User: The target is dynein light chain from Meloidogyne graminicola: MTTKMIGNKKITILNSDMSKEMETEAIDCAFLAVIKHTNKLEIANYIQDKFDNKYGKYWCCIVGPPTFASTVRYKPNHHICFNLDQLCILLYKTH

The starting nanobody, numbered sequentially along its chain, is: EVQLVESGGGLVQPGGSLRLSCAASGFTSSNPFMSWVRQAPGKGLEWVATIASHSDLTDYVDSVKGRFTISRDNAKKSLYLQMNSLRAEDTAVYYCAKDVSHHNFIDSRGQGTLVTVSS

Predicted structure:
């Protein structure tokens, strides 16, 4: 579990098997999503669409309050769960 | 301490172009995001564009997509906004900013540069 501050926002990585490059992209993408949107569904769609376009389909993104537990099947090295302030974000590729 | 100084504003006719600049000093890596926000006369602050410093991610408010381009020169610690096909609705004071959210622009912006689009 890794916690850091980026600007005035708190990031806590709960679980990740992504490369450092992909992990950085996920966190940056979530930042852009919350800058542009306040609705959780729009935030999730934003992140999913960006990852589908950059890394190929099909990604799933779940955004909720802190915290939730999940079990999902995902492509190895394509899974992250992290908090961005008061949001819990799960992002993974299905296959 | 971070200091942000905007420049490049002015009076331009509809359909014209301007390039805004923002000089940043006092930080390098603690804020990976830089943004432009604007305030039209009598209105609140509106987010315009954001660029991430360690990825190729940019995004824009829908009303400026295809007309405005945000860019960054890390060596010069500078942020830019190329504004094309300007409209009267783009008239505003433009600020560069760090730590932008829907809720918190105030503590992270410069003094602003005025853009007036008028015939």
């Amino acid at each position: 579990m890794t916690t850091k501050m980026i600007g005035n926002k708190k990031i806590t990585i709960l679980n990740s098997d992504m490369s450092k490059e992909m992990e950085t992209e996920a966190i940056d993408c979530a930042f852009l999503a919350v800058i542009k949107h306040t609705n959780k569904l729009e935030i999730a769609n934003y992140i999913q669409d960006k990852f589908d376009n950059k890394y190929g389909k099909y990604w799933c993104c779940i955004v909720g309050p802190p915290t939730f537990a999940s079990t999902v099947r995902y492509k190895p090295n394509h899974h992250i769960c992290f908090n961005l302030d008061q949001l819990c974000i799960l992002l993974y590729k299905t296959h | 301490e971070v200091q942000l100084v905007e420049s490049g504003g002015g009076l331009v006719q509809p359909g014209g172009s301007l390039r805004l600049s923002c000089a940043a000093s006092g930080f390098t890596s603690s804020n990976p995001f830089m943004s432009w926000v604007r305030q039209a006369p009598g209105k609140g602050l509106e987010w315009v564009a954001t660029i991430a410093s360690h990825s190729d991610l940019t995004d824009y408010v829908d009303s400026v997509k295809g007309r405005f381009t945000i860019s960054r020169d890390n060596a010069k610690k500078s942020l830019y906004l190329q504004m094309n096909s300007l409209r009267a609705e783009d008239t505003a004071v433009y600020y560069c900013a760090k730590d932008v959210s829907h809720h918190n622009f105030i503590d992270s912006r410069g003094q602003g540069t005025l853009v007036t689009v008028s015939s």

All structures and outcomes here are computed predictions, not laboratory measurements.

What does D107K do in the binder's CDR3?

Reply: Predicted affinity falls. Neither side chain keeps a contact with the target, but the binder shifts: its W47 leaves target I35 and K36, and its T50 leaves target L32, while other contacts form. Why the charge reversal moves the binder is unclear.

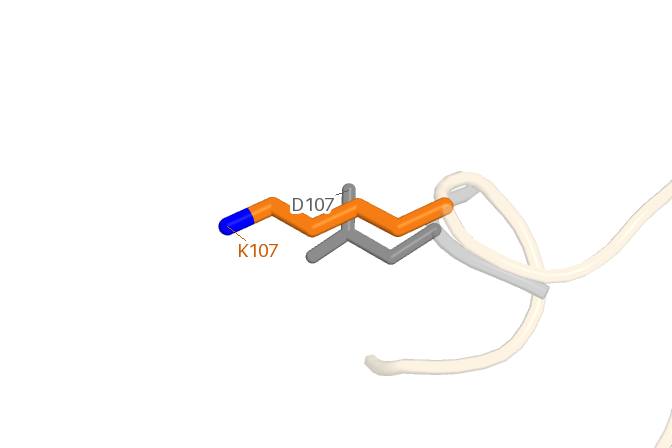
D107K with the old binder overlaid on the new pose, old side chain gray and new orange; target residues, blue in close-ups, are too distant to appear. Throughout, dashed lines are the polar contacts of just the one model drawn; some don't hold up in repeat predictions, and the text doesn't count them.

User: What about P32Y in CDR1?

Reply: The prediction is about level. Proline rests against target I6, whereas tyrosine only grazes I6 and G7, so close packing here seems dispensable. The substitution is not kept.

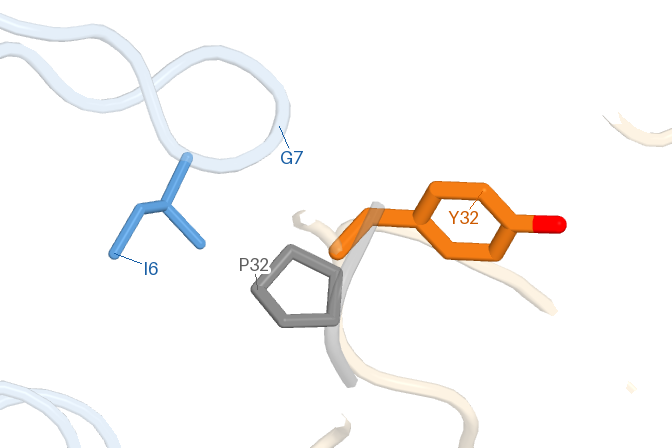
P32Y beside target I6 and G7.

User: And H54N, S55K and D59R together in CDR2?

Reply: This mutant comes out far behind in the prediction, with no reliable binding pose. Binder H54 and S55 originally hydrogen-bond to target D28, while binder D59 forms a salt bridge with target K36 and a hydrogen bond to Y46. Arginine could repel K36, but no single substitution can be blamed.

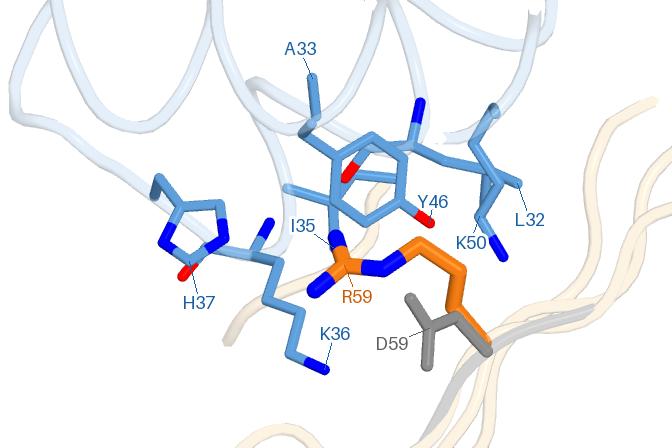
D59R laid onto the earlier pose, near target K36, Y46 and K50.

User: How do F33N, L57Y and D99H fare, one in each CDR?

Reply: Predicted affinity falls sharply, and the binder cannot be placed with confidence. In the running best, F33 lies against target I6, D28 and F31, L57 against target E25, D28, C29 and L32, and D99 against target G7 and N8. Disturbing all three patches plausibly spoils the fit.

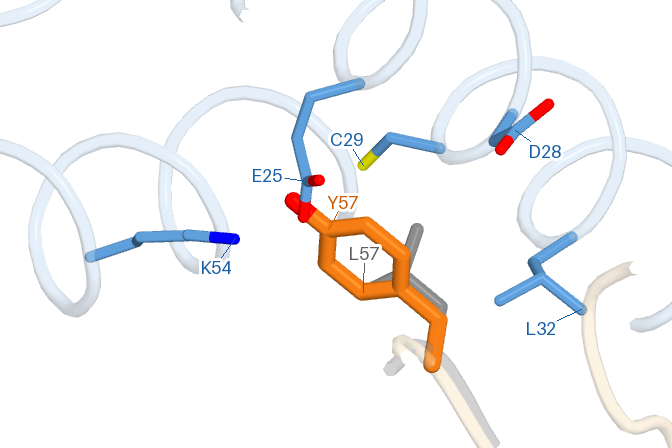
L57Y laid onto the earlier pose, among target E25, D28, C29 and L32.

User: What happens with L57T, D59T and D99S?

Reply: The mutant lands far behind in the prediction, its pose uncertain. These small hydroxyl side chains may be unable to replace leucine's packing on the target helix or D59's charge pairing with target K36, though their effects cannot be separated.

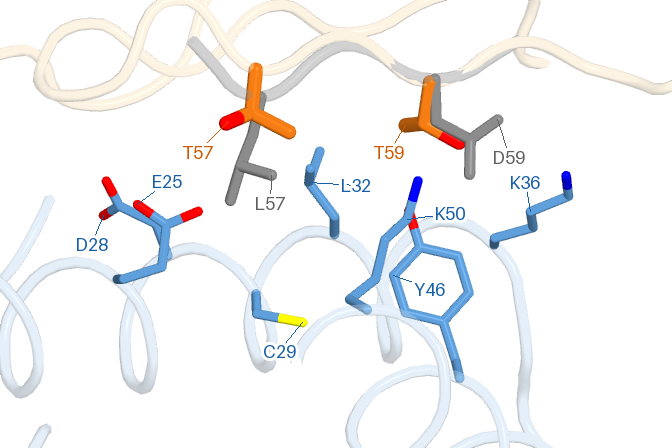
L57T and D59T laid onto the earlier pose, near target L32, K36 and Y46.

User: And D99N alone?

Reply: Predicted affinity holds about steady, so the starting design remains the running best. Asparagine still touches target G7 but gives up aspartate's packing against N8 and its hydrogen bond to the N8 backbone. Neither that bond nor the negative charge appears essential.

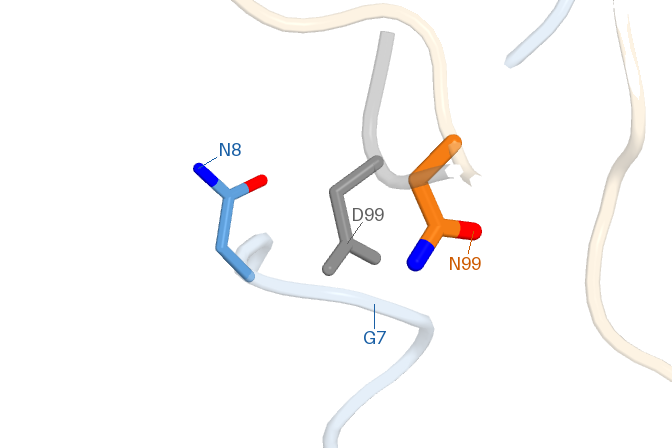
D99N beside target G7 and N8.

User: What does L57Y do by itself?

Reply: It brings a large fall in predicted affinity, leaving no dependable pose. Leucine fits against E25, D28, C29 and L32 on the target helix, where a longer, rigid aromatic side chain probably lacks room. This substitution could by itself account for the earlier F33N, L57Y and D99H result, though that does not clear the other two.

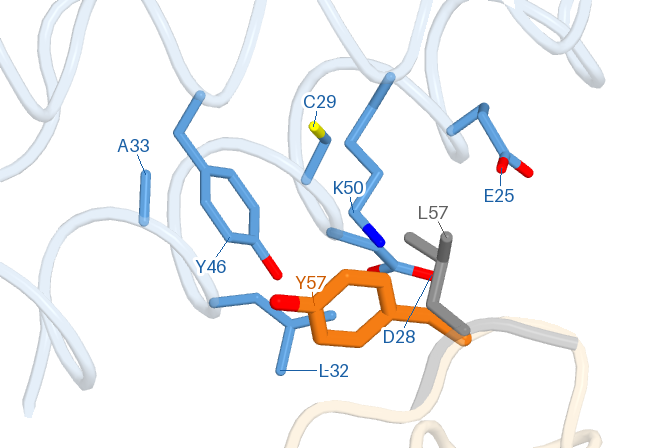
L57Y laid onto the earlier pose, with target E25, D28, C29, L32 and Y46.

User: How about H102M in CDR3?

Reply: It comes out behind in the prediction. Histidine hydrogen-bonds to the backbone of target I35 and K36 and leans on K36, H37 and T38. Methionine, which cannot donate a side-chain hydrogen bond, finds no lasting contact, and binder D99 also loses its packing against target N8.

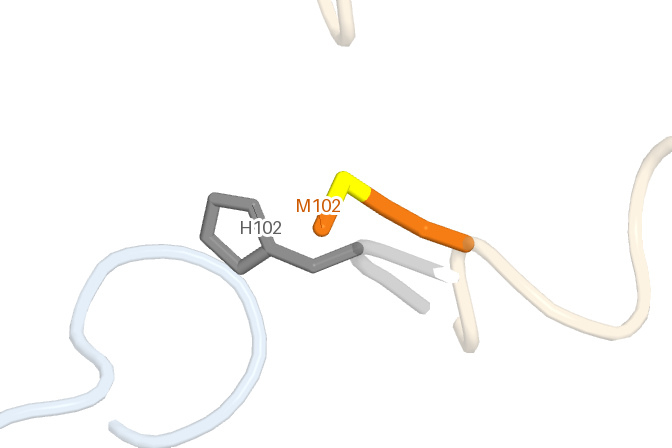
H102M with the old binder overlaid on the new pose and no target residue near enough to draw.

User: What about H54R in CDR2?

Reply: Predicted affinity is essentially unchanged, and histidine stays. Arginine keeps the contact with target T24 and replaces the hydrogen bond to D28 with a salt bridge. The cost of desolvating and ordering a long charged side chain may cancel any benefit. Binder D99 also loses its bond to the target N8 backbone.

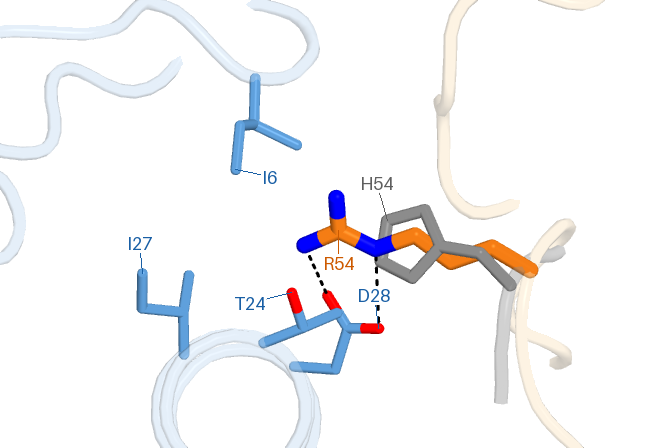
H54R with target I6, T24, I27 and D28.

User: And H102Q?

Reply: This one roughly ties in the prediction and is not carried forward. Glutamine touches only target T38, histidine's backbone hydrogen bonds disappear, and binder D99 loses its bond to target N8. Since glutamine is tolerated where methionine is not, polarity may matter more here than those particular bonds.

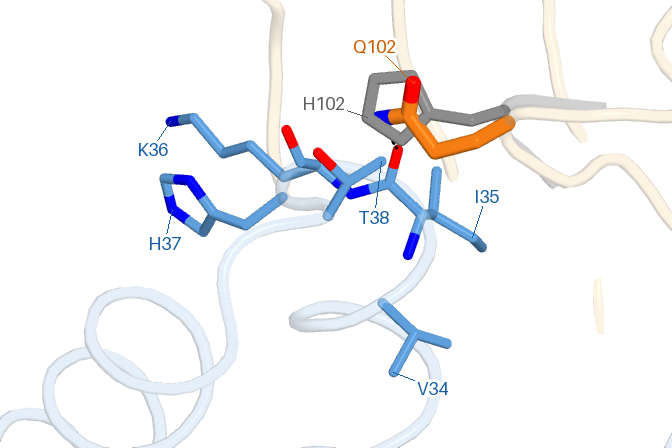
H102Q near target I35, K36, H37 and T38.

User: What does S29F do in CDR1?

Reply: Predicted affinity rises, making this mutant the running best. Neither serine nor phenylalanine contacts the target consistently, but binder F33 now also reaches target L32. The larger side chain may help indirectly by settling CDR1, although the contacts do not establish that.

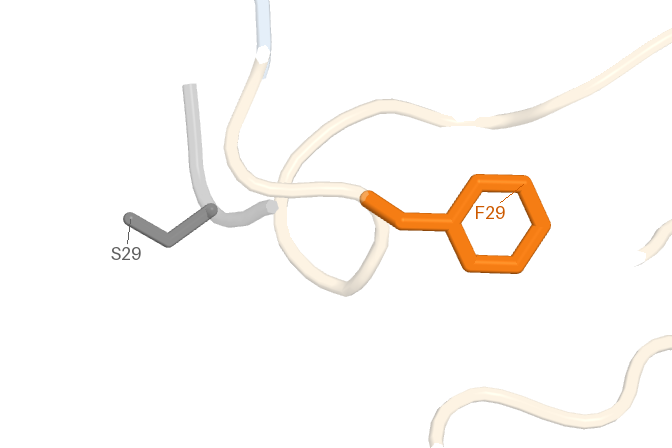
S29F with the old binder overlaid on the new pose and no target residue within drawing range.

User: With S29F in place, what about F33T, D59Y and V100I?

Reply: The mutant comes out far behind in the prediction and has no trustworthy pose. Threonine removes the ring covering target I6, D28, F31 and L32, and tyrosine removes the charge paired with target K36. Binder V100 only brushes target I35 beforehand. The first two losses look likelier causes, but neither is isolated.

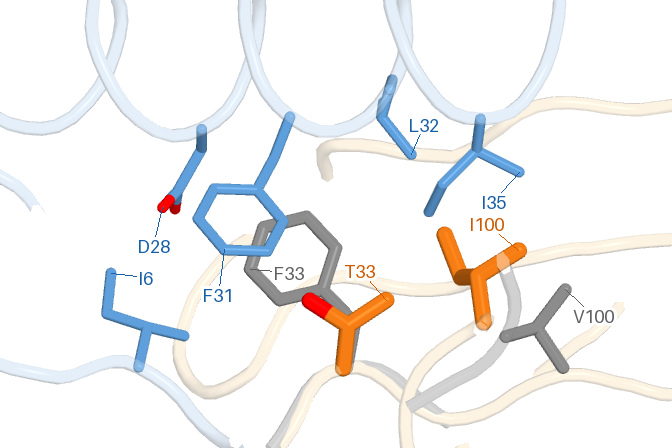
F33T and V100I laid onto the earlier pose, near target I6, F31, L32 and I35.

User: How does V100F fare in CDR3?

Reply: Predicted affinity falls, so valine stays. Phenylalanine sits more fully against target I35, and binder H54 gains packing against target T24, while binder H102 loses target T38. More hydrophobic contact does not guarantee a gain, and these changes do not clearly explain the decline.

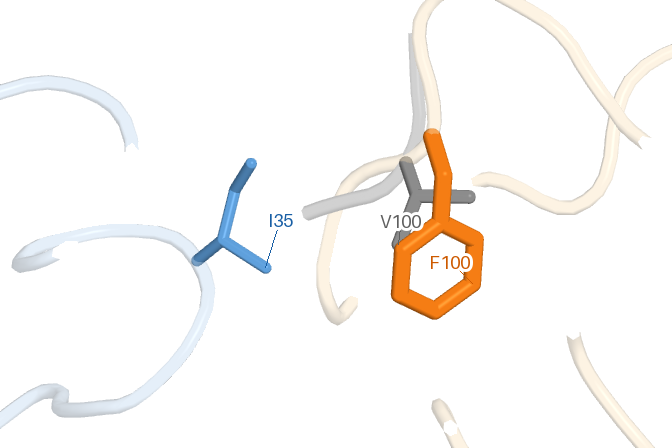
V100F beside target I35.

User: And V100F combined with S53P and D56G in CDR2?

Reply: This mutant comes out far ahead in the prediction and becomes the running best. Proline nestles against target I6, which serine only skims, while position 56 makes no stable target contact before or after. Binder F100 again meets target I35. Binder S55 and D59 add packing against target D28 and K36 respectively, while binder F33 loses target L32 and binder H102 loses target T38.

Because V100F alone is unfavorable, the gain depends on at least one CDR2 substitution. Proline restricts the backbone and glycine permits unusual turns, so they may reshape the loop to suit the target, but their separate contributions are unknown.

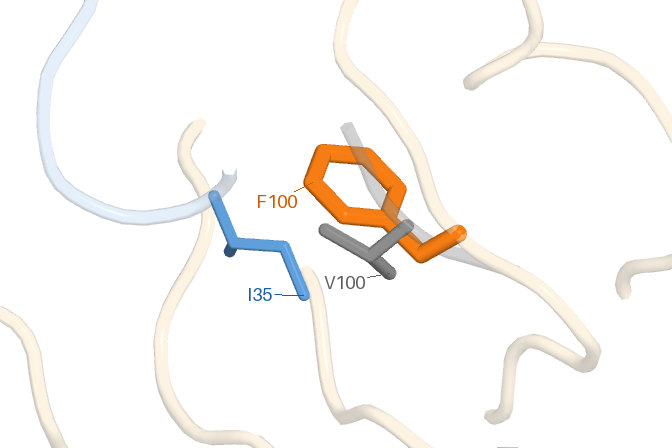
V100F in the combined mutant, beside target I35.

User: From there, what do F33H, A52R and S101T do?

Reply: Predicted affinity falls steeply, and no convincing pose emerges. Histidine makes the ring facing target I6 and F31 more polar. Arginine might seem suited to target D28, but alanine already sits against that residue, so space may be short. Binder S101 has only a glancing contact with target K9. Any of the three could contribute.

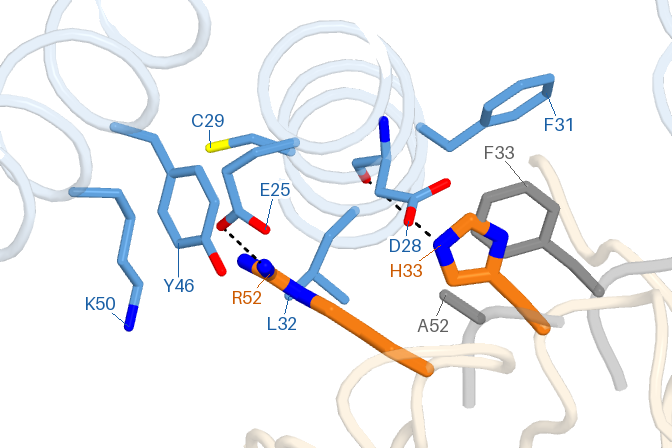
F33H and A52R with target residues including D28, F31 and L32.

User: What about T50V, L57Y and D99Y?

Reply: They put the mutant far behind in the prediction, with its placement unresolved. Binder T50 normally lies against target L32 and I35, and valine is similar in size, whereas the tyrosines add bulk at the target helix and the G7–N8 loop. L57Y is the leading suspect given its effect alone, but the others may add to it.

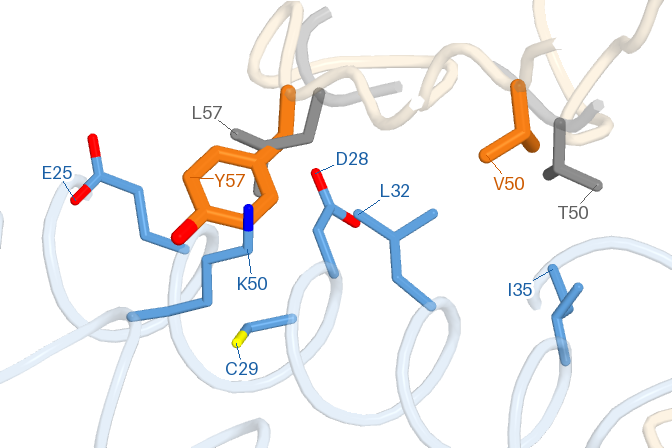
L57Y and T50V laid onto the earlier pose, near target D28, C29, L32 and I35.

User: Which design is best overall, and what does this target want from a binder?

Reply: The best carries S29F, S53P, D56G and V100F, and comes out far ahead of the start in the prediction, with a confidently modelled interface: EVQLVESGGGLVQPGGSLRLSCAASGFTFSNPFMSWVRQAPGKGLEWVATIAPHSGLTDYVDSVKGRFTISRDNAKKSLYLQMNSLRAEDTAVYYCAKDFSHHNFIDSRGQGTLVTVSS

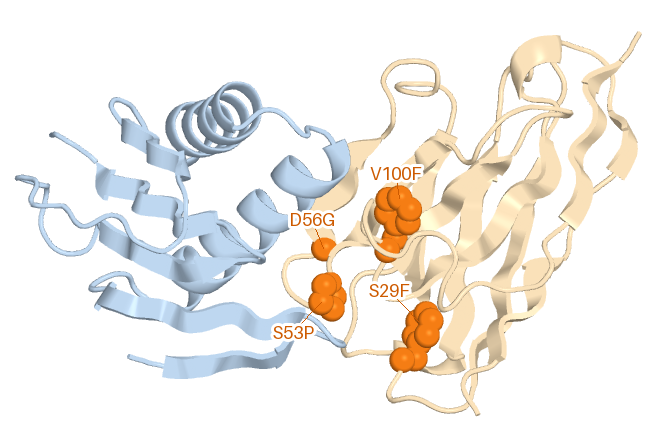
The final complex, with the target pale blue, the binder pale orange and side chains that differ from the start as orange spheres.

The predictions favor closely fitted packing along the target helix from E25 to K36, supplied by binder F33, W47, T50, A52 and L57. The clearest lesson is to keep leucine at 57 and avoid tyrosine there. A hydrophobic ring at 33 and a small residue at 52 also look preferable, though that evidence comes from combined substitutions.

Around this packing, they favor polar partners: binder S55 hydrogen-bonding to target D28, binder D59 and D62 pairing with target K36, and the binder Y60 backbone bonding to that same lysine. Every mutant replacing D59 falls far behind, always alongside other changes. Binder position 102 accepts polar histidine or glutamine better than methionine, while 32 tolerates tyrosine, 54 arginine and 99 asparagine.

Positions without direct contact also count, with phenylalanine favored at binder 29 and lysine disfavored at 107. Finally, the predictions favor binder P53, G56 and F100 as a set, bringing proline against target I6 and phenylalanine against target I35, and they argue against introducing F100 alone.